Nanobody design against a DUF3237 domain-containing protein

The target was a DUF3237 domain-containing protein from Eubacteriales, possibly a single domain of it. The site considered here comprised several strands, their neighbouring loops and a helical stretch, with a mix of hydrophobic and acidic side chains.

Target sequence: MEMKKYPLPAPKFEKLFRAEVLLGDVYPLGNIGGGYQEIVAVTGGSFEGSIHGEIMSFGGDWGLLYDDTVNNLDTKYLLKTDDGAYISVHCRGRLIMSLEDMQKSDEGLLAEEDYYFRQSISFTTGADPYRWMNEIVAVGISAITDDGNICLDVYKLI

Starting nanobody (VHH): QVQLQESGGGLVQAGGSLRLSCAVSGSIFRILSTDWYRQAPGKQRELVASLSYYGTTNYADSVKGRFTITRDNAKNTVYLQMNSLKPEDTAVYYCHALVSTGSYFSSIEHYWGQGTQVTVSS

Backbone model:
Amino acid sequence: MEMKKYPLPAPKFEKLFRAEVLLGDVYPLGNIGGGYQEIVAVTGGSFEGSIHGEIMSFGGDWGLLYDDTVNNLDTKYLLKTDDGAYISVHCRGRLIMSLEDMQKSDEGLLAEEDYYFRQSISFTTGADPYRWMNEIVAVGISAITDDGNICLDVYKLI
Amino acid sequence: QVQLQESGGGLVQAGGSLRLSCAVSGSIFRILSTDWYRQAPGKQRELVASLSYYGTTNYADSVKGRFTITRDNAKNTVYLQMNSLKPEDTAVYYCHALVSTGSYFSSIEHYWGQGTQVTVSS
């Protein structure tokens, strides 16, 4: 099958903000027949950059682990900007980490580049200063912090 | 928070079979694997068999094809079926659980049973 020739631009990205997402309780659903599932609560955090504010103590991640190595993240949480706007965040991601990697991480022997943690991100808001966020596709470059929370840089595809 | 109790050890002649059991109790959430280790006199403790929560198994080369690890989820019990036993299999066998206590399996704890003696006579 031959693809039609359409010139498309190479992808470019603009950094929007750095976020720290604080995690709380873990609610194990267990083996659901297609993997192991657990829900991880979001308890707060902050974001700083082109937009800035706090992350509300609301939301969570419905993670699905399969093959002992791949965690599918399905995360929803809520941003509150410093000027009072609410922005809903929906992330779908991949965290690739074997049992060996988990042990290295526990021993302080795993660097952020030694595992794959990437997210697709969409935003929803009715607040006028931020409505442009409804119209973009964004990605996150993420890491698990030493205290078990999430740090990510969020980029808009331009 | 996790407690492990082994049973099924004993004396057996070479070529014989034994089935070890490991009953798991307490807070069983977040168990990543349940495993069997063994320690012969004067030697270091070594991994014999591993069973992940997803069902992935791993075996030491010295027991390949002779030992089988299985799990009964209804009883929270892990078994080690040991066939074609050899005198060099003589050891104290320990049940072990690898437990994550952090988000996304970021923190790891090790839990051990008290062990059960297996003696294989020639």

All structures and binding outcomes were computed, not measured. Numbering runs sequentially along each chain rather than following an antibody scheme. Every replacement was made in the nanobody, and each step was compared with the parent, the best design up to that point.

Step 1. Tyr104Gln exchanged an aromatic CDR3 residue for a polar amide. The starting design had no reliable placement on the target, so Tyr104 had no assignable partners. The variant ranked worse. Its position was also uncertain, leaving no structural explanation.

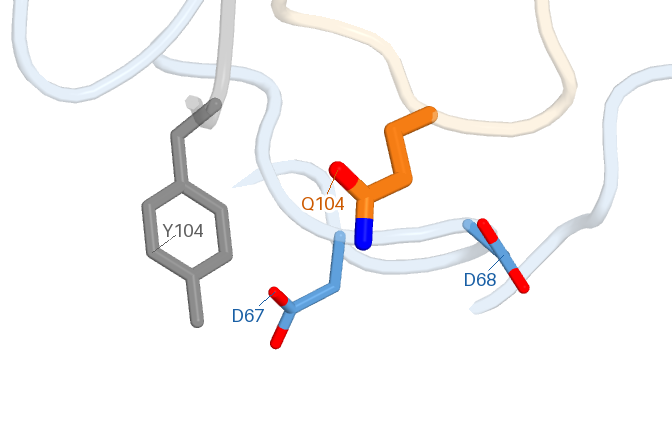
Tyr104Gln near target Asp67 and Asp68, with the old binder laid onto the new pose (old side chain gray, new orange, target residues blue). The close-ups each come from a single predicted structure, whose polar contacts are dashed; the discussion ignores those that don't recur across predictions.

Step 2. Ser103Asn/Tyr104His altered adjacent CDR3 residues, neither with known contacts. Predicted binding was reduced. The model again could not place the nanobody with confidence, and the effects of the two replacements could not be separated.

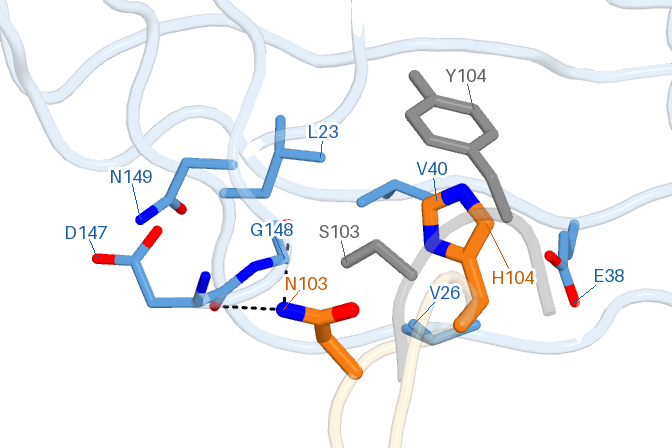
Ser103Asn/Tyr104His with target Leu23, Val26, Glu38, Val40 and Gly148.

Step 3. Phe29Thr put a small polar residue in CDR1, where the phenylalanine's partners were likewise unknown. Predicted binding was greatly improved, and this variant became the parent. A defined pose emerged, with Thr29 just grazing target Tyr36. So light a contact hardly explained the gain; the bulky ring may have obstructed docking or favoured another loop shape.

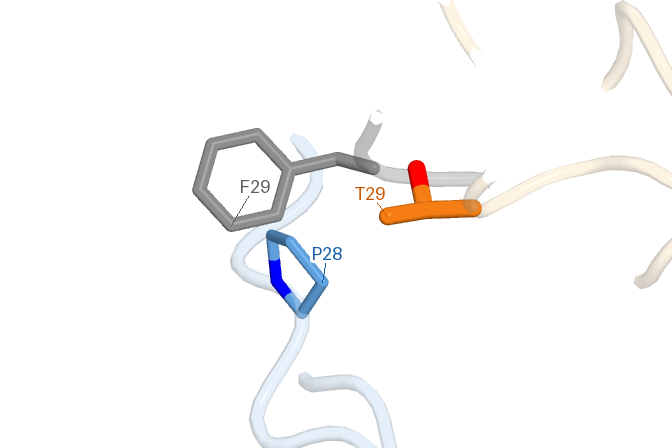
Phe29Thr beside target Pro28.

Step 4. Ser52Met/Tyr104Phe changed CDR2 and CDR3 together. Ser52 had hydrogen-bonded to target Asp68, while Tyr104 had sat in a largely hydrophobic pocket of target Leu23, Val40, Asp61, Leu73, Leu95 and Ile150. The pair ranked far worse. Phe104 kept those neighbours, and Met52 traded the hydrogen bond for packing against Asp68 and Leu99. Contacts with target Leu99, Met102 and Glu107 were lost elsewhere, suggesting a looser fit along the helical stretch.

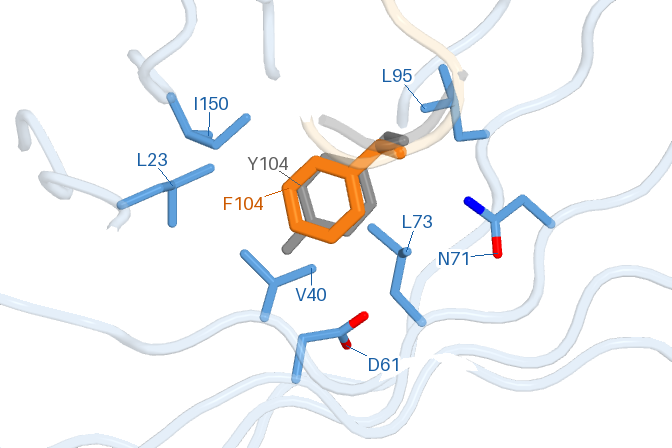
Tyr104Phe among target Leu23, Val40, Asp61, Leu73, Leu95 and Ile150.

Step 5. Ser52Met was tried alone, replacing the hydroxyl bonded to target Asp68. Predicted binding was sharply reduced. Met52 lay against Asp68 and Leu99, and the backbone of nanobody Tyr54 gained a hydrogen bond to Asp68. In this parent, these contacts apparently did not compensate for losing the serine's bond to the carboxylate.

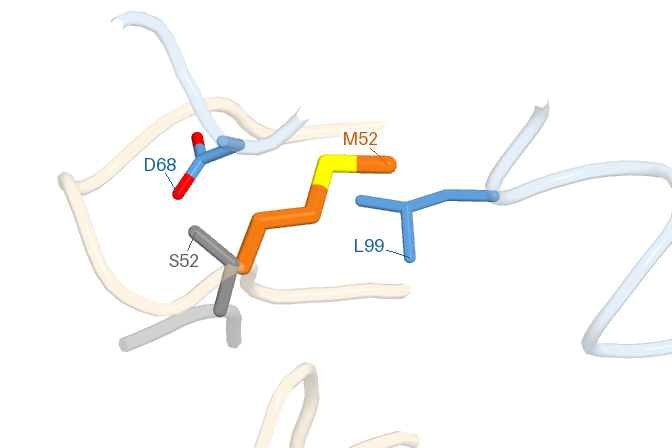
Ser52Met with target Asp68 and Leu99.

Step 6. Tyr104Phe alone removed the hydroxyl from the ring in the target's pocket. This design ranked far worse. Phe104 kept most pocket contacts but left Val40, and nanobody Ser33 lost its hydrogen bond to target Gln103. The hydroxyl may have suited the pocket's acidic Asp61, although no hydrogen bond between them was modelled in this parent.

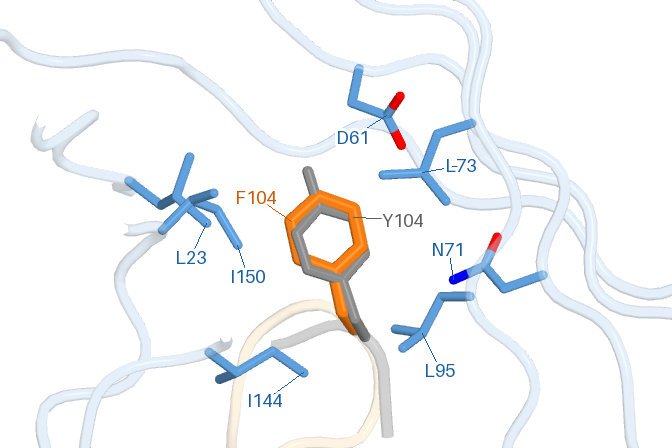
Tyr104Phe with target Leu23, Asp61, Leu73, Leu95 and Ile150.

Step 7. Tyr54Phe/Phe105Tyr removed a hydroxyl in CDR2 and added one in CDR3. Tyr54 had touched target Gly35, Leu65, Tyr66 and Asp68 and hydrogen-bonded to the backbone of Tyr36 and Leu65; Phe105 had rested on Tyr36, Glu38 and Leu65. Predicted binding was improved, and both replacements were kept. Phe54 packed against target Tyr36 and the Leu65–Asp68 segment, while Tyr105 moved over to Met97 and Met102. Nanobody Tyr104 gained a hydrogen bond to target Asp61, and Arg30 reached target Val26. A better seating of CDR3 was a plausible cause, though neither replacement could be credited alone.

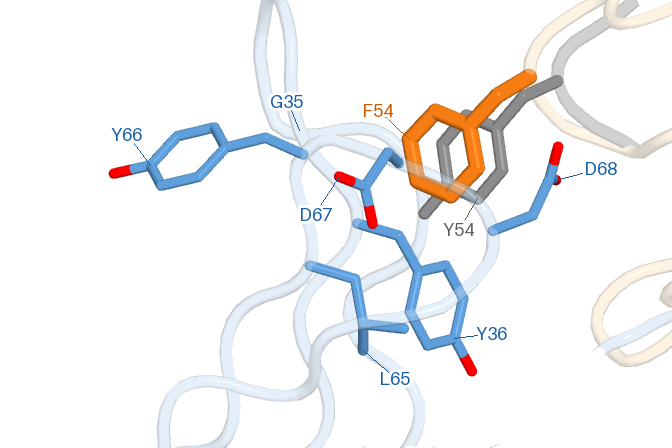
Tyr54Phe against target Gly35, Tyr36 and Leu65 through Asp68.

Step 8. Ser52Met was applied to the new parent, where Ser52 still hydrogen-bonded to target Asp68. It ranked better and was carried forward. Met52 now reached target Met102 as well as Asp68 and Leu99, and the backbone of nanobody Tyr53, Phe54 and Gly55 formed hydrogen bonds to Asp68, although bonds to target Gln103 were lost. Unlike in step 5, the surrounding loop probably satisfied the carboxylate well enough for a hydrophobic side chain to pay off.

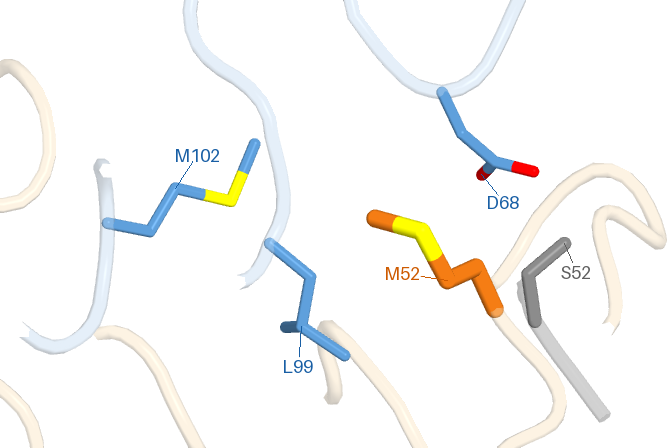
Ser52Met with target Asp68, Leu99 and Met102.

Step 9. Tyr105Asn/Ser106Asp introduced an amide and an acid into CDR3. Tyr105 had packed against target Met97 and Met102, with a backbone hydrogen bond to Ser105; nanobody Ser106 had only brushed target Ser105, Ile144 and Gly148. Predicted binding was greatly reduced. No dependable pose remained. Loss of the ring, added negative charge near an acidic surface, or both could have been responsible.

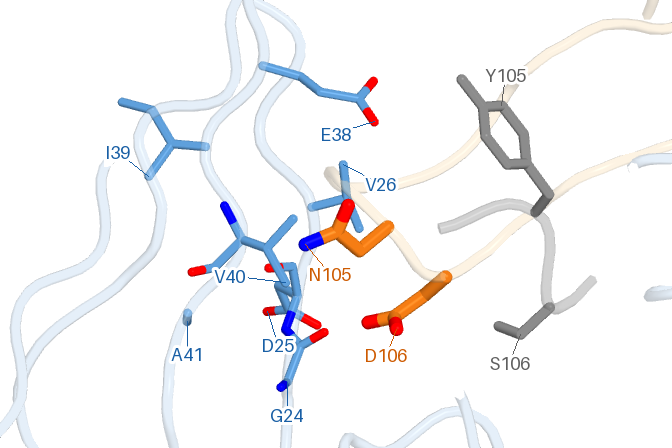
Tyr105Asn/Ser106Asp laid onto the parent's pose, near target Val26, Glu38 and Val40.

Step 10. Tyr53Trp/Ile108Phe enlarged two side chains. Tyr53 had leaned on target Tyr36, and Ile108 on Met102 and Asp106, with backbone hydrogen bonds to Asp68 and Asp106 respectively. Predicted binding was essentially unchanged, so the parent stayed. Trp53 reproduced the tyrosine's contacts. Phe108 added target Ser105 but lost the backbone bond, while nanobody His110 bonded to Asp106. Gains and losses may have cancelled.

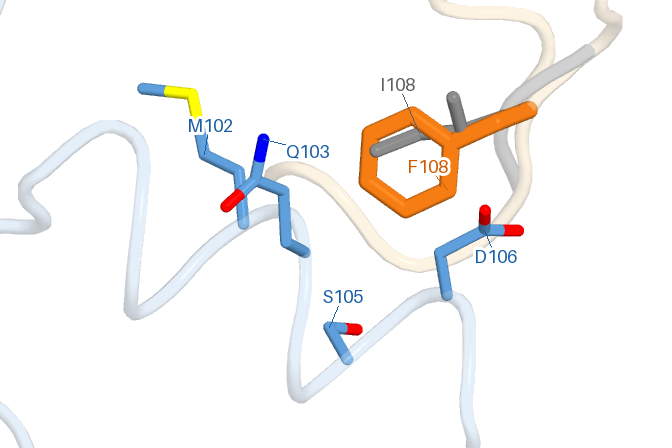
Ile108Phe against target Met102, Gln103, Ser105 and Asp106.

Step 11. Gly102Ser/Ser106Glu replaced small CDR3 residues at the margin of the interface, Gly102 skimming target Val26 and Ser106 skimming Ser105, Ile144 and Gly148. The variant ranked far worse. It could not be placed reliably. The loop may have needed glycine's flexibility, or the acid may have been repelled, as was possible in step 9.

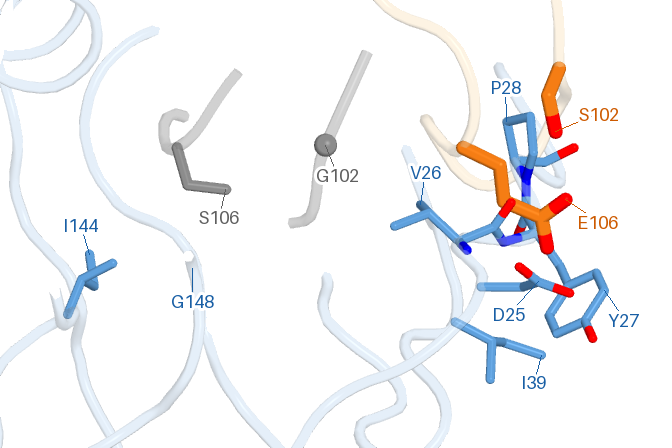
Gly102Ser/Ser106Glu laid onto the parent's pose, near target Val26, Ile144 and Gly148.

Step 12. Tyr105Arg/Ser106Asp put opposite charges in place of the ring on target Met97 and Met102 and the lightly engaged serine beside it. A large reduction in predicted binding followed. The pose again became uncertain. Every variant with an acid at position 106 had fared this way, but each carried another replacement, so the acid's role remained an inference.

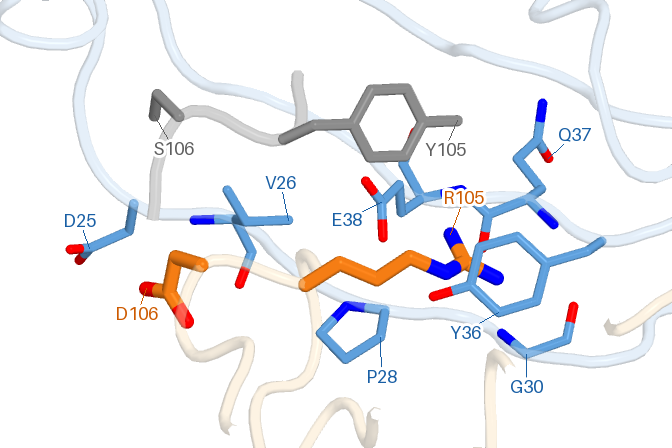
Tyr105Arg/Ser106Asp laid onto the parent's pose, near target Val26, Pro28, Tyr36 and Glu38.

Step 13. Tyr104Trp/Ile108Val enlarged one CDR3 residue and shortened another. Tyr104 had filled the target's pocket and hydrogen-bonded to Asp61, while Ile108 had touched Met102 and Asp106. The result ranked far worse. Trp104 lay outside the pocket, against target Tyr36 and Leu65, with a backbone hydrogen bond to Glu38. Val108 retained only packing on Asp106. The indole was probably too large for the pocket, though the valine may also have contributed.

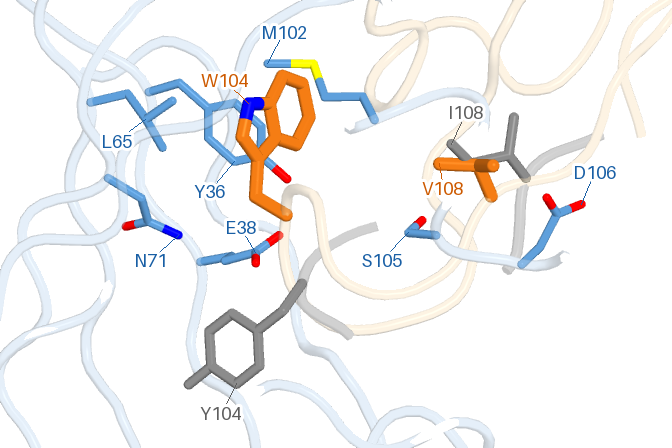
Tyr104Trp/Ile108Val with target Tyr36, Glu38, Leu65, Met102 and Asp106.

Step 14. Tyr53Leu/Tyr104Phe replaced the tyrosine lying on target Tyr36 and the one bonded to Asp61. Predicted binding was strongly reduced. Leu53 still touched Tyr36 but lost its backbone hydrogen bond to Asp68. Phe104 occupied the pocket without bonding to Asp61. Given step 6, the missing hydroxyl at position 104 was a likely contributor.

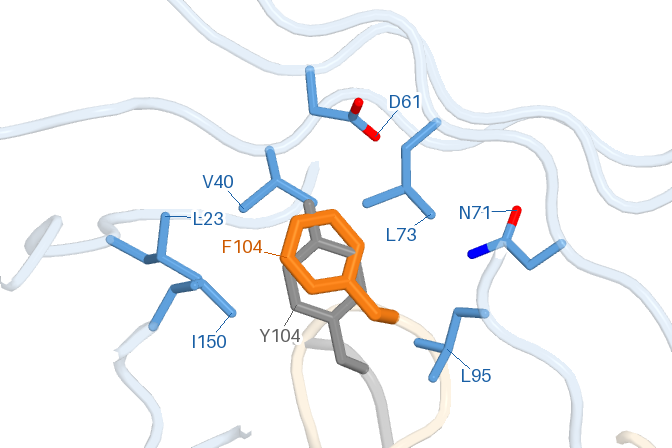
Tyr104Phe surrounded by target Leu23, Val40, Asp61, Leu73, Leu95 and Ile150.

Step 15. Tyr105Phe restored the original residue where tyrosine had packed against target Met97 and Met102. The reversion ranked far worse. Phe105 kept both methionines and added Leu95, but its backbone hydrogen bond to target Ser105 disappeared, as did contacts of nanobody Thr29 with Pro28 and Gly55 with Asp68. The hydroxyl had no modelled bonding partner, so it may have acted indirectly by positioning the loop.

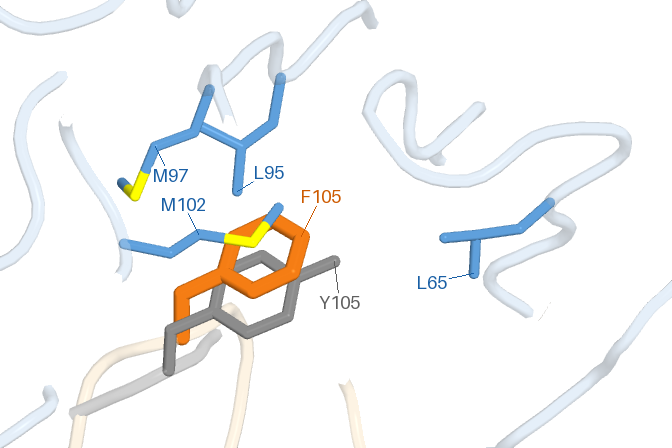
Tyr105Phe with target Leu65, Leu95, Met97 and Met102.

Step 16. Leu98Phe/Ile108Phe placed aromatic rings on both flanks of CDR3. Leu98 had touched only target Gln103, and Ile108 had touched Met102 and Asp106. Predicted binding was improved, making this the parent. Phe98 spanned target Leu99, Met102, Gln103 and Asp106, while Phe108 covered Met102, Ser105 and Asp106. Nanobody Leu32 regained target Met102, and His110 bonded to Asp106. Broader coverage of the helix probably helped. Step 10 hinted that Phe98 mattered, but it was never tested alone.

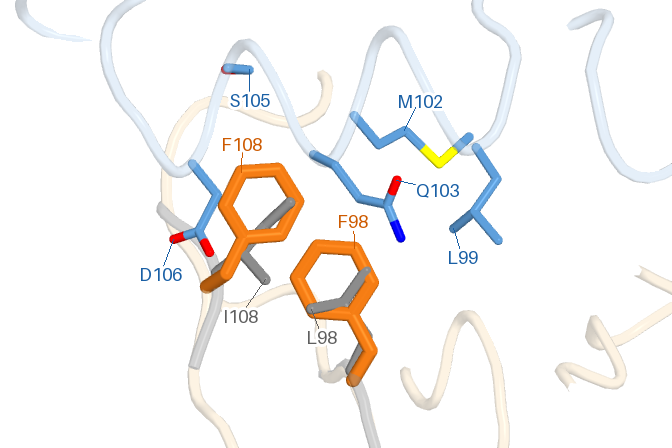
Leu98Phe/Ile108Phe along target Leu99, Met102, Gln103, Ser105 and Asp106.

Step 17. Phe108Leu substituted an aliphatic side chain for the ring on target Met102, Ser105 and Asp106. It ranked worse. Leu108 reached only Asp106, and nanobody Thr29 and Leu32 lost target Tyr36 and Met102 respectively. The broader ring apparently covered the helix better.

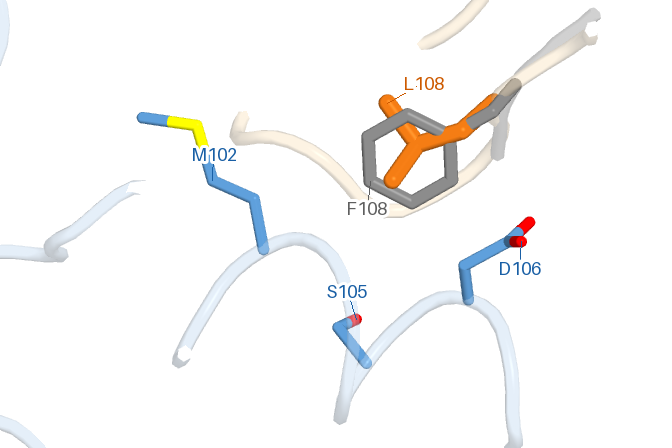
Phe108Leu beside target Met102, Ser105 and Asp106.

The best design came from step 16 and carried Phe29Thr/Ser52Met/Tyr54Phe/Leu98Phe/Phe105Tyr/Ile108Phe. It ranked far better than the start and had a confidently predicted interface.

Final sequence: QVQLQESGGGLVQAGGSLRLSCAVSGSITRILSTDWYRQAPGKQRELVASLMYFGTTNYADSVKGRFTITRDNAKNTVYLQMNSLKPEDTAVYYCHAFVSTGSYYSSFEHYWGQGTQVTVSS

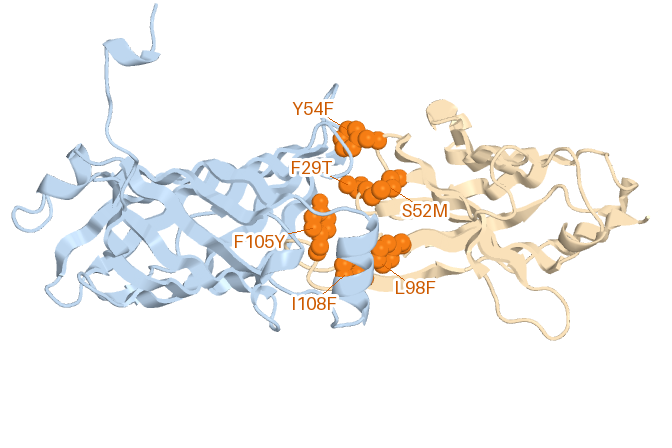
The final complex, with the target pale blue, the nanobody pale orange and side chains differing from the start as orange spheres.

The predictions favoured tyrosine at nanobody position 104, filling the target's hydrophobic pocket and hydrogen-bonding to Asp61. They also favoured a hydrophobic face against the target's helical stretch around Met102, built from Tyr105, Phe98, Phe108 and Met52. In CDR2, Phe54 packed along target Leu65–Asp68 while the backbone of residues 53 to 56 held Asp68; Met52 helped only once Phe54 and Tyr105 were present. In CDR1, the small Thr29 was preferred to phenylalanine beside target Pro28 and Tyr36, and Arg30 formed a salt bridge with target Glu38.

The predictions disfavoured phenylalanine in place of either Tyr104 or Tyr105, and leucine in place of Phe108. On weaker evidence from paired replacements, they also argued against tryptophan at 104, asparagine or arginine at 105, serine at 102 and acids at 106.